The target is an Rrf2 family transcriptional regulator from Candidatus Marinimicrobia.

Target sequence (residues cited without a prefix): MIQVTKAGEYGLRALAYLVNQGPGVKVSIAEISQARQIPEPYLRKLLKPLIQKGILVSIRGVAGGVMVGRPLEEITFLEVIEALEGPINLNTCLVHNETCQFIGDCGMHPVWIEAQEAMFKILGGKTLNALLDPH

Starting antibody Fv (heavy chain H: and light chain L:, each numbered sequentially): VH: EVQLVESGGGLVQPGGSLRLSCAASGYTLRTYYINWVRQAPGKGLEWVGDILYYFGTTNYNQNFKDRFTISRDKSKNTAYLQMNSLRAEDTAVYYCARNLYPGSAASSMAYWGQGTLVTVSS VL: DIQMTQSPSSLSASVGDRVTITCRASESVSDLLDDYLNWFQQKPGKAPKLLIYSADNLQSGVPSRFSGSGSGTDFTLTISSLQPEDFATYYCHQAYSVTQAFGQGTKVEIK

Computed backbone of the complex, before any changes:
Amino acid sequence: MIQVTKAGEYGLRALAYLVNQGPGVKVSIAEISQARQIPEPYLRKLLKPLIQKGILVSIRGVAGGVMVGRPLEEITFLEVIEALEGPINLNTCLVHNETCQFIGDCGMHPVWIEAQEAMFKILGGKTLNALLDPH
Amino acid sequence: EVQLVESGGGLVQPGGSLRLSCAASGYTLRTYYINWVRQAPGKGLEWVGDILYYFGTTNYNQNFKDRFTISRDKSKNTAYLQMNSLRAEDTAVYYCARNLYPGSAASSMAYWGQGTLVTVSS
Amino acid sequence: DIQMTQSPSSLSASVGDRVTITCRASESVSDLLDDYLNWFQQKPGKAPKLLIYSADNLQSGVPSRFSGSGSGTDFTLTISSLQPEDFATYYCHQAYSVTQAFGQGTKVEIK
Repeated sequence: MIQVTKAGEYGLRALAYLVNQGPGVKVSIAEISQARQIPEPYLRKLLKPLIQKGILVSIRGVAGGVMVGRPLEEITFLEVIEALEGPINLNTCLVHNETCQFIGDCGMHPVWIEAQEAMFKILGGKTLNALLDPH
Repeated sequence: EVQLVESGGGLVQPGGSLRLSCAASGYTLRTYYINWVRQAPGKGLEWVGDILYYFGTTNYNQNFKDRFTISRDKSKNTAYLQMNSLRAEDTAVYYCARNLYPGSAASSMAYWGQGTLVTVSS
Repeated sequence: DIQMTQSPSSLSASVGDRVTITCRASESVSDLLDDYLNWFQQKPGKAPKLLIYSADNLQSGVPSRFSGSGSGTDFTLTISSLQPEDFATYYCHQAYSVTQAFGQGTKVEIK
């Protein structure tokens, strides 16, 4: 079964909360933690790669926190998932072609490539606008 | 290539004003933190303040808060340090510096300009 | 404001020596996520250069003889084998509070 990890699930849950606060709105870590039921130490770990990629920006100070760092239409689901999960591959032969002795003649390898490209097209074509609540 | 260039330094009389510029080339400053740091002759480094470029949020060393203002112009990809009521002790080389990561306040001043000299004397 | 105190203010050492410089913050500059302590090198007439960020991360292009350690209030920069090009002044810096600060600097002289 292919599924996001706990990091991916909680990271997207935190982002959905942030996104709905609006552009330029700073939200404390404690507020996100309470609103999304994510322990603060774990939440800080999830947010670090998002901050380093510029998806979020961190704000210093006693009432510090995070806010969305780019227009939502510029942030794809793919880049968020890869920041949280690392590079995604559907099969090991897509990571290290030399690990499969049948690469040149493998009927399954082209299928895995096609499936992965389709997934990346969808995730790369969807932006964080999709997380906005209707109204 | 990450480049920052300071400009606007020079000789100014006590009580005068001067505006320094920090221009980025080869990339857009977007959500980077930009710092201003100064160094008086023969002295150590002194943090002046910073700006979260895209949003315009600023923080200041308390010693300068009433006389210095940090700002930016997004259309020019440039940050500014406005210095008013200058004194002889403000004589220094002024640097701008950008943080390593675009969203991070924690990773600091990875890229520096060459500095611009401000001399305050009569 | 968080005061940053370096020790020593200056030192002399021979090429090949192990050099340590300490930095003490008046309050913790660490949280559960990070240590907000950086180290800079500055040579005469040049802009400062980032050596170590987040207490122990080596900046790209910095020789592996440089290392950082510590957390909370007490931090150390180590040069494992001093080279002639390491003659410089070294600064610690905290980015934890809204008011950032540098230490007073440590001048390292060769020989």

All structures and binding outcomes here are computed predictions rather than measurements.

The first mutant combines H:Y33W, L:Q59L and L:A95S. In the starting design, H:Y33 in CDR-H1 hydrogen-bonds to the backbone of S58 and rests against R60. L:A95 grazes R60, and L:Q59 has no lasting contact with the target.

This mutant comes out far behind in the prediction, so the starting design stays. No reliable binding pose emerges, which leaves no contacts to explain the result or to single out one mutation.

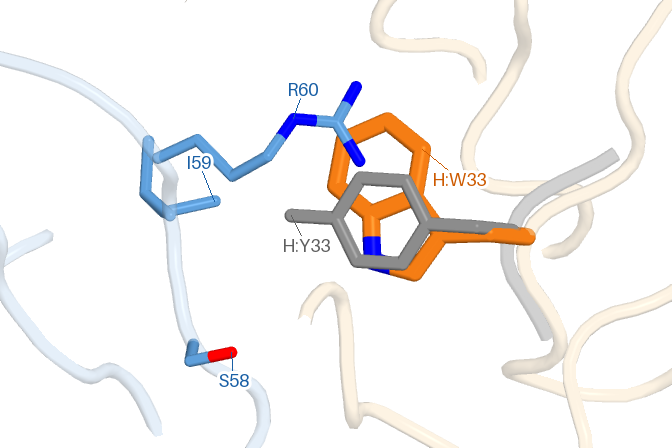
H:Y33W beside target S58, I59 and R60, with the old side chain in gray, the new one in orange and target residues in blue. Dashes in these pictures mark polar contacts in a single prediction; a bond that most other predictions lack is treated as absent in the text.

The next mutant carries H:R30P, H:F55Y and H:T57I. Of the old residues, only H:F55 in CDR-H2 steadily touches the target, at M67.

The modelled interface improves, and this becomes the best design so far. H:Y55 keeps M67, reaches G24 and hydrogen-bonds to the backbone of V68. H:I57 also lies against M67, while H:P30 makes no steady contact. Elsewhere, H:L52 meets V57, H:Y54 meets P71 and H:P102 meets K53. Tyrosine adds a hydroxyl without giving up the ring, and isoleucine offers methionine a nonpolar partner. Both plausibly help, though their effects cannot be separated.

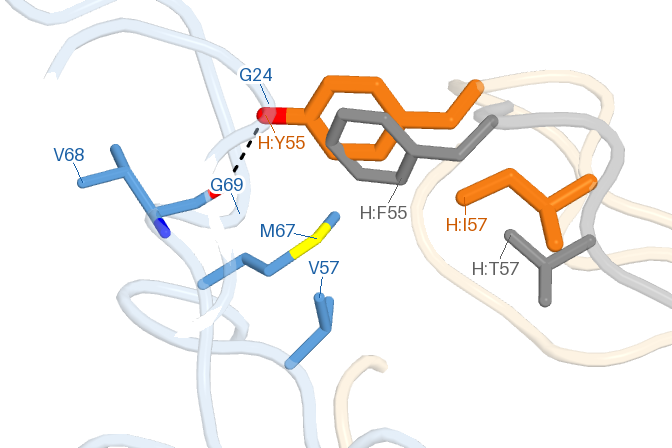
H:F55Y and H:T57I with target G24, V57, M67 and V68.

On this background come H:P30G, H:A106S and L:Y96L. Neither heavy-chain residue holds a contact with the target, and L:Y96 only brushes R60.

The mutant ranks higher, and all three mutations are carried forward. H:S106 and L:L96 both skim R60, and H:G30 still has no steady partner. The contacts do not explain the gain.

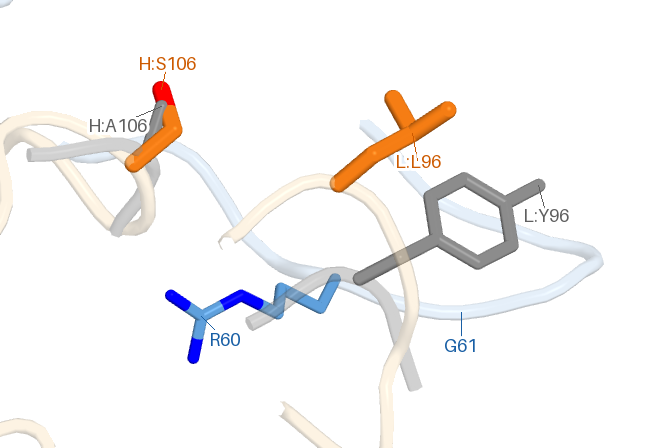
L:Y96L and H:A106S near target R60 and G61.

Now consider H:Y55W, H:G103T and L:S97T. H:Y55 lies across G24, V57 and M67 while bonding to the V68 backbone. H:G103 in CDR-H3 uses its own backbone to hydrogen-bond with both the backbone and the side chain of S58. L:S97 has only a glancing contact with R60.

The predicted effect is strongly negative, and the mutations are dropped. The antibody cannot be placed on the target with confidence. Tryptophan lacks the tyrosine hydroxyl, and threonine adds a branched side chain where the two backbones come close, so either could disturb the fit.

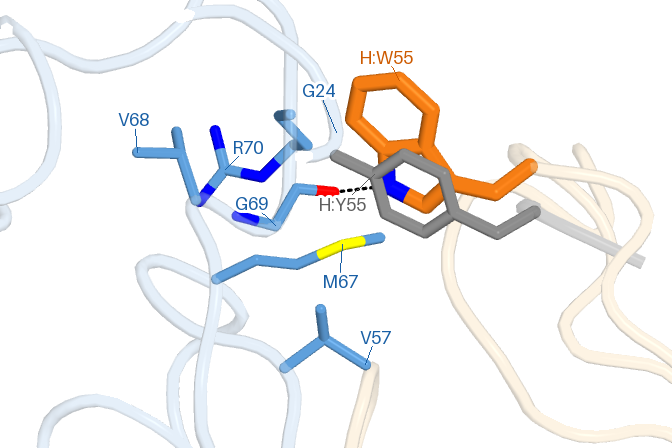
H:Y55W among target G24, V57, M67 and V68.

Another mutant joins H:Y33F, H:Y101R and L:V98I. H:Y33 bonds to the S58 backbone, H:Y101 leans on Q52 in a target helix, and L:V98 sits against R60.

By the score it is far inferior to the best design so far, and it has no dependable pose. Phenylalanine cannot make a side-chain hydrogen bond to S58, and the new arginine brings positive charge toward a helix that carries K48 and K53. These are possible causes, with no trustworthy structure to check them against.

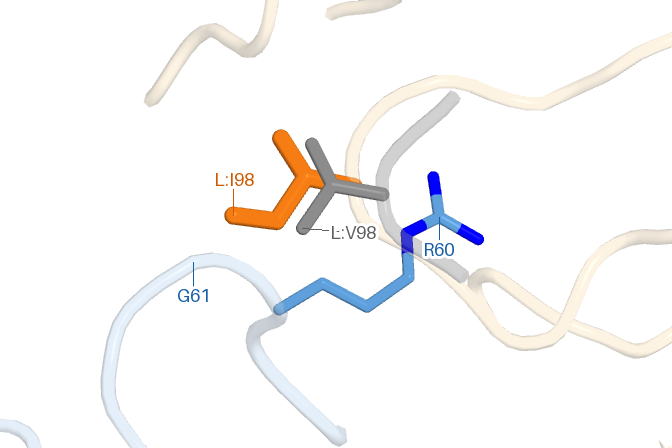
L:V98I beside target R60 and G61.

Next are H:Y55F, H:I57E, H:A105P and L:Q100L. H:Y55 and H:I57 share M67, and the tyrosine also touches G24 and V57 and bonds to V68. The backbone of H:A105 hydrogen-bonds to S58 and R60, and both H:A105 and L:Q100 rest against R60.

The modelled interface deteriorates sharply, and nothing is kept. H:F55 covers V57, M67 and G69 but cannot bond to V68, and H:E57 loses hold of the target. H:P105 touches S58 and R60 without the former hydrogen bonds, and H:G103 loses its bond to the S58 side chain. L:L100 stays against R60. The likely costs are the lost hydrogen bonds, with proline having no backbone NH to donate, and a charge placed beside a nonpolar patch.

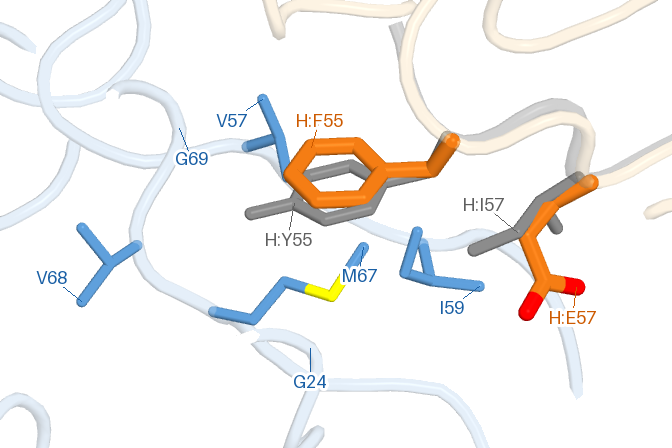
H:Y55F and H:I57E with target V57, I59, M67 and V68.

The following mutant has H:Y55M, H:I57V and H:G103R. It replaces the tyrosine bonded to V68, the isoleucine on M67 and the glycine paired with S58.

It ranks much lower and is set aside, with no convincing pose. Arginine may be hard to fit at the close approach to S58, while methionine and valine may cover the M67 patch less well.

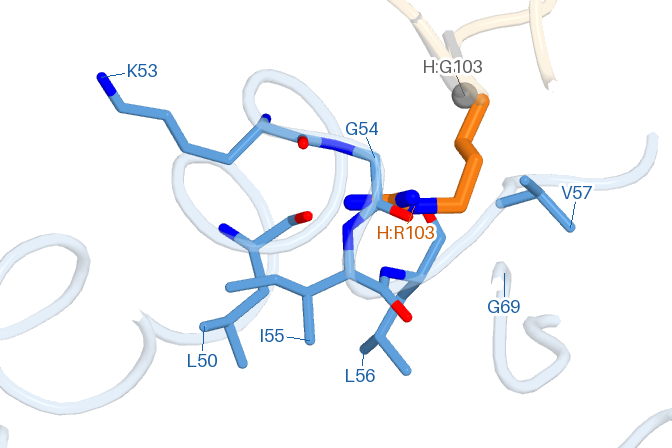
H:G103R overlaid on the earlier design's pose, with target K53, G54, L56 and V57.

Take now H:Y54M, H:G103R and L:V98Y. H:Y54 lightly touches G69 and P71, H:G103 pairs with S58, and L:V98 contacts R60.

This combination falls well behind the best design so far in the prediction. Again the pose is unresolved. The shared H:G103R is a natural suspect, but it has different companions each time, and a bulky tyrosine beside R60 could also interfere.

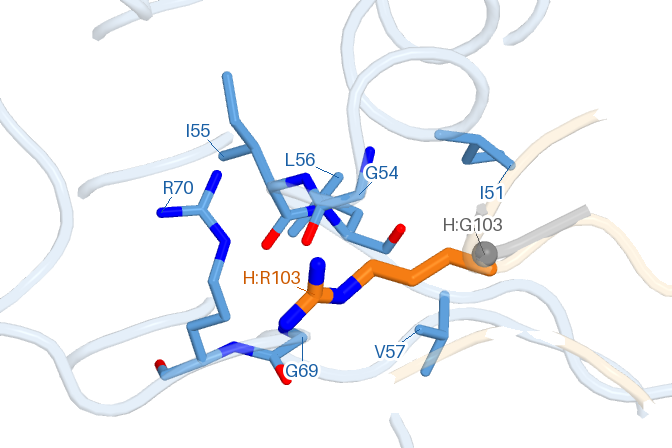
H:G103R overlaid on the earlier design's pose, with target I51, G54, V57 and G69.

The next set is H:D50E, H:Y54V and L:Q100D. H:D50 forms a salt bridge with R60, L:Q100 lies against the same arginine, and H:Y54 grazes G69 and P71.

The predicted effect is positive, making this the best design so far. H:E50 keeps the salt bridge and L:D100 forms another, so both chains offer R60 a carboxylate. H:V54 just reaches V57 and G69. H:L52 and H:I57 gain contact with I59, and the L:S97 backbone bonds to R60, although H:A105 loses its bond to S58. Better charge pairing around R60 is the likeliest reason, but no mutation is tested alone.

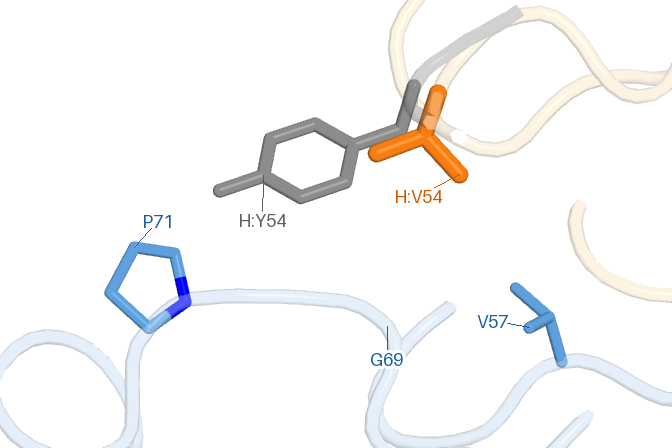
H:Y54V near target V57, G69 and P71.

From there, a mutant introduces H:G103E, L:D34N and L:L96G. H:G103 is bonded to S58, L:D34 in CDR-L1 forms a salt bridge with K48, and L:L96 brushes R60.

The mutant is markedly inferior by the score and is discarded. H:E103 touches I51 and no longer pairs with S58. L:N34 makes only a hydrogen bond to K48, and L:G96 has no steady contact. R60 gains H:S104 as a neighbor but loses its packing with H:A105 and a bond from the L:A95 backbone. Losing the strand pairing and the charge pair probably outweighs the new contacts.

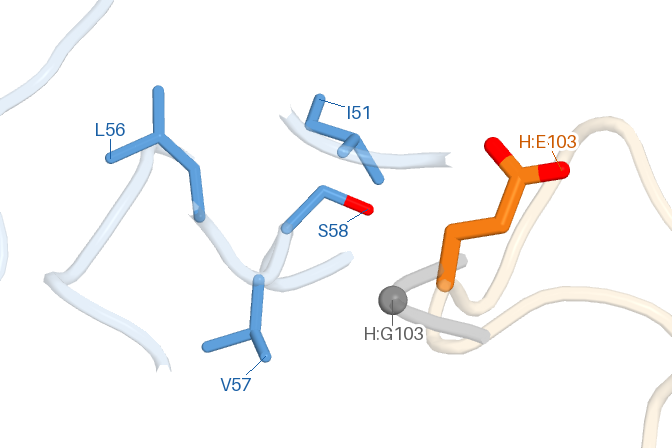
H:G103E with target I51, L56, V57 and S58.

Now come H:T31H, H:Y33T and L:V98E. H:T31 rests on V57 and G69, H:Y33 bonds to the S58 backbone, and the backbone of L:V98 at this stage bonds to R60.

The ranking drops steeply, so the best design so far stands. The pose shifts: neither H:H31 nor H:T33 keeps a steady contact, and L:E98 hardly reaches R60. H:L52 and H:Y55 also come away from V57. Threonine is probably too short to replace the tyrosine at S58. Notice too that an acid placed near R60 does not necessarily form a salt bridge.

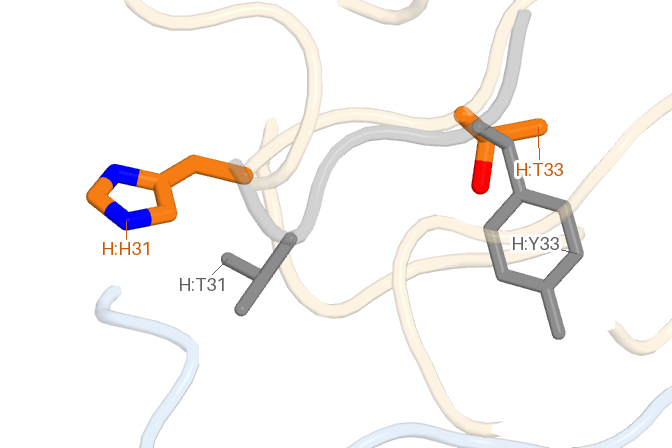
H:T31H and H:Y33T, with the old binder overlaid on the new pose and no target residue close enough to draw.

Another mutant brings together H:E50L, L:L33F and L:D34W. H:E50 and L:D34 form salt bridges with R60 and K48 respectively, and L:L33 lies along R44 and K45.

In the prediction it lands far behind and is not retained. H:L50 still touches R60, L:W34 lies on K48, and L:F33 meets P41 and R44, but the salt bridges are gone. H:A105 regains its bond to S58, while H:L52 and H:I57 lose I59. Nonpolar contact appears to be a poor substitute for charge pairing on this basic surface.

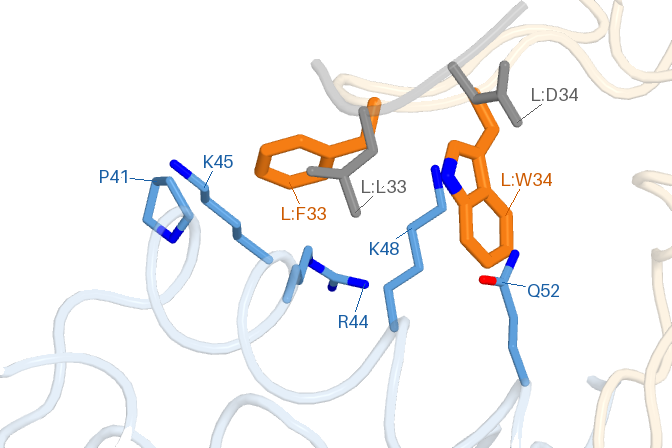
L:L33F and L:D34W with target P41, R44, K45 and K48.

Consider next H:Y33W, H:N99R, L:A95S and L:T99P. H:Y33 bonds to the S58 backbone, and the L:A95 backbone bonds to R60. Neither H:N99 nor L:T99 steadily touches the target.

This mutant comes out ahead in the prediction and becomes the best design so far. H:W33 keeps the S58 bond, as its indole NH allows, and adds contact with I59. L:S95 keeps the bond to R60, and L:P99 has no steady partner. The H:A105 backbone gains bonds to S58 and R60, while L:S97 and L:V98 lose theirs to R60. H:R99 sits close to R60, a meeting of like charges that would normally be unfavorable. Nearby acids may offset it, or the other gains may outweigh it.

H:Y33W and L:A95S also appear in the first mutant, which ranks far lower than its parent. The difference could lie in L:Q59L, in the new companions or in the changed background. The outcome of a combination does not settle the value of each member.

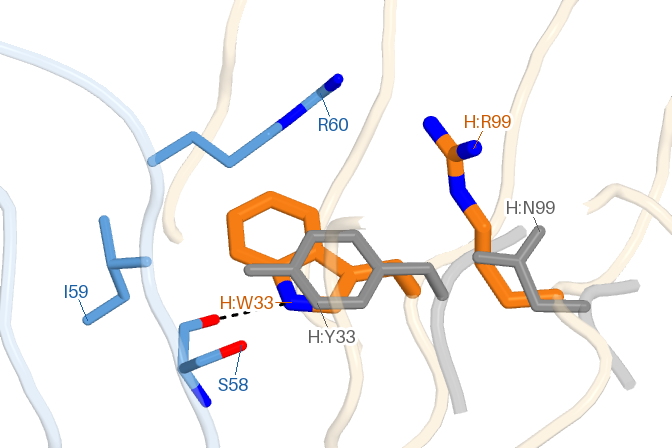
H:Y33W and H:N99R beside target S58, I59 and R60.

On that design come H:L52T, H:P102Y and L:V98W. H:L52 touches V57, H:P102 fits against Q52, K53 and G54, and L:V98 rests on R60.

The predicted effect is large and negative, and the mutations are left behind. No pose can be assigned with confidence. Large aromatic rings may crowd the places held by compact proline and valine, and threonine offers V57 less nonpolar surface.

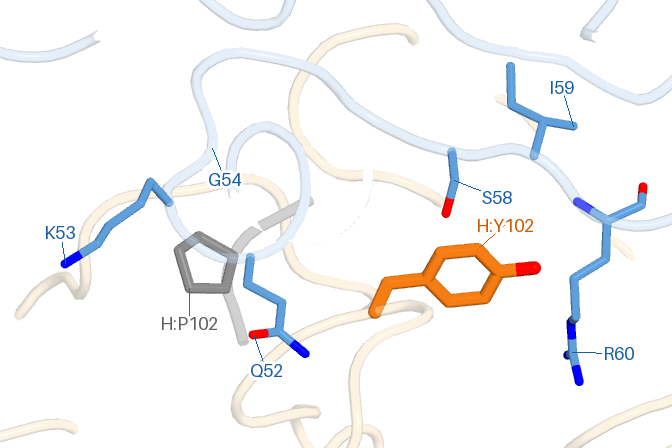
H:P102Y overlaid on the earlier design's pose, with target Q52, K53, G54 and S58.

The next mutant carries H:Y55W, H:R99P and H:G103N. H:Y55 covers G24, V57 and M67 and bonds to V68, H:R99 lies near R60, and H:G103 pairs with S58.

The modelled interface deteriorates greatly, and the mutant is not kept. H:W55 retains only M67. H:N103 preserves the S58 bonds, touches I51 and V57, and bonds to the I51 backbone, but its neighbors H:Y101 and H:P102 lose Q52. H:P99 removes the like-charge pairing and makes no steady contact. The losses at H:55 and a reshaped CDR-H3 probably outweigh what the asparagine adds.

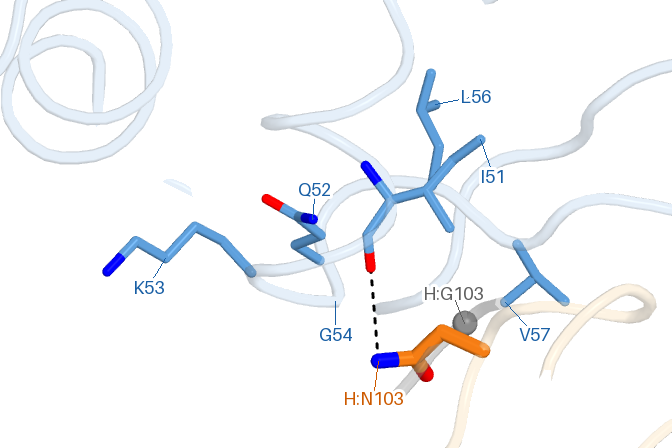
H:G103N with target I51, Q52, G54 and V57.

The best design overall is therefore the one completed by H:Y33W, H:N99R, L:A95S and L:T99P. Relative to the start, it also carries H:R30G, H:D50E, H:Y54V, H:F55Y, H:T57I, H:A106S, L:Y96L and L:Q100D. It ranks far higher than the starting design, and its interface is predicted with confidence.

Final sequence: VH: EVQLVESGGGLVQPGGSLRLSCAASGYTLGTYWINWVRQAPGKGLEWVGEILYVYGITNYNQNFKDRFTISRDKSKNTAYLQMNSLRAEDTAVYYCARRLYPGSASSSMAYWGQGTLVTVSS VL: DIQMTQSPSSLSASVGDRVTITCRASESVSDLLDDYLNWFQQKPGKAPKLLIYSADNLQSGVPSRFSGSGSGTDFTLTISSLQPEDFATYYCHQSLSVPDAFGQGTKVEIK

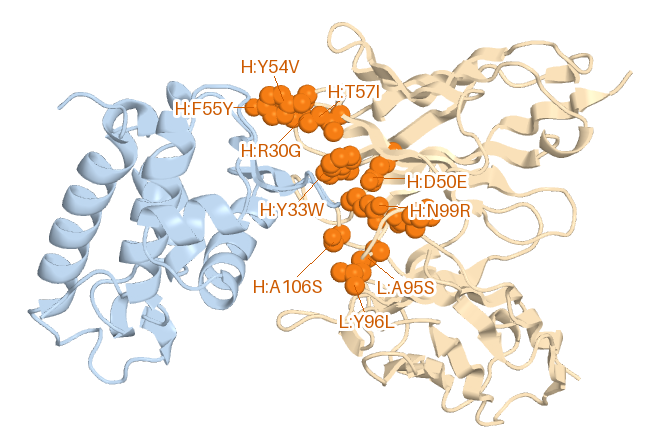
The whole final complex, with the target in pale blue, the binder in pale orange and side chains that differ from the start as orange spheres.

The predictions favor a binder built around the target strand from V57 to I59 and the adjoining R60. That arginine is best served by acids at H:50 and L:100, backbone hydrogen bonds from H:A105 and L:S95, and a compact valine at L:98. At S58, the favored partners are an aromatic hydrogen-bond donor at H:33, either tyrosine or tryptophan, and the backbone of a glycine at H:103.

On the nonpolar patch of V57, I59 and M67, the predictions favor threonine at H:31, aliphatic side chains at H:52 and H:57, and a tyrosine at H:55 that can reach the V68 backbone. Along the helical surface, they favor H:Y101 and H:P102 near Q52, leucines at L:32 and L:33 against P41, R44 and K45, and an acid at L:34 for K48.

The low-ranking mutants suggest avoiding any side chain at H:103, loss of the donors at H:33 and H:55, neutral replacements for the salt-bridging acids, a charge at H:57, proline at H:105, and bulky rings at H:102 or L:98. Each of these comes from mutations made in groups, so the patterns that recur, especially at H:103 and H:55, deserve the most weight.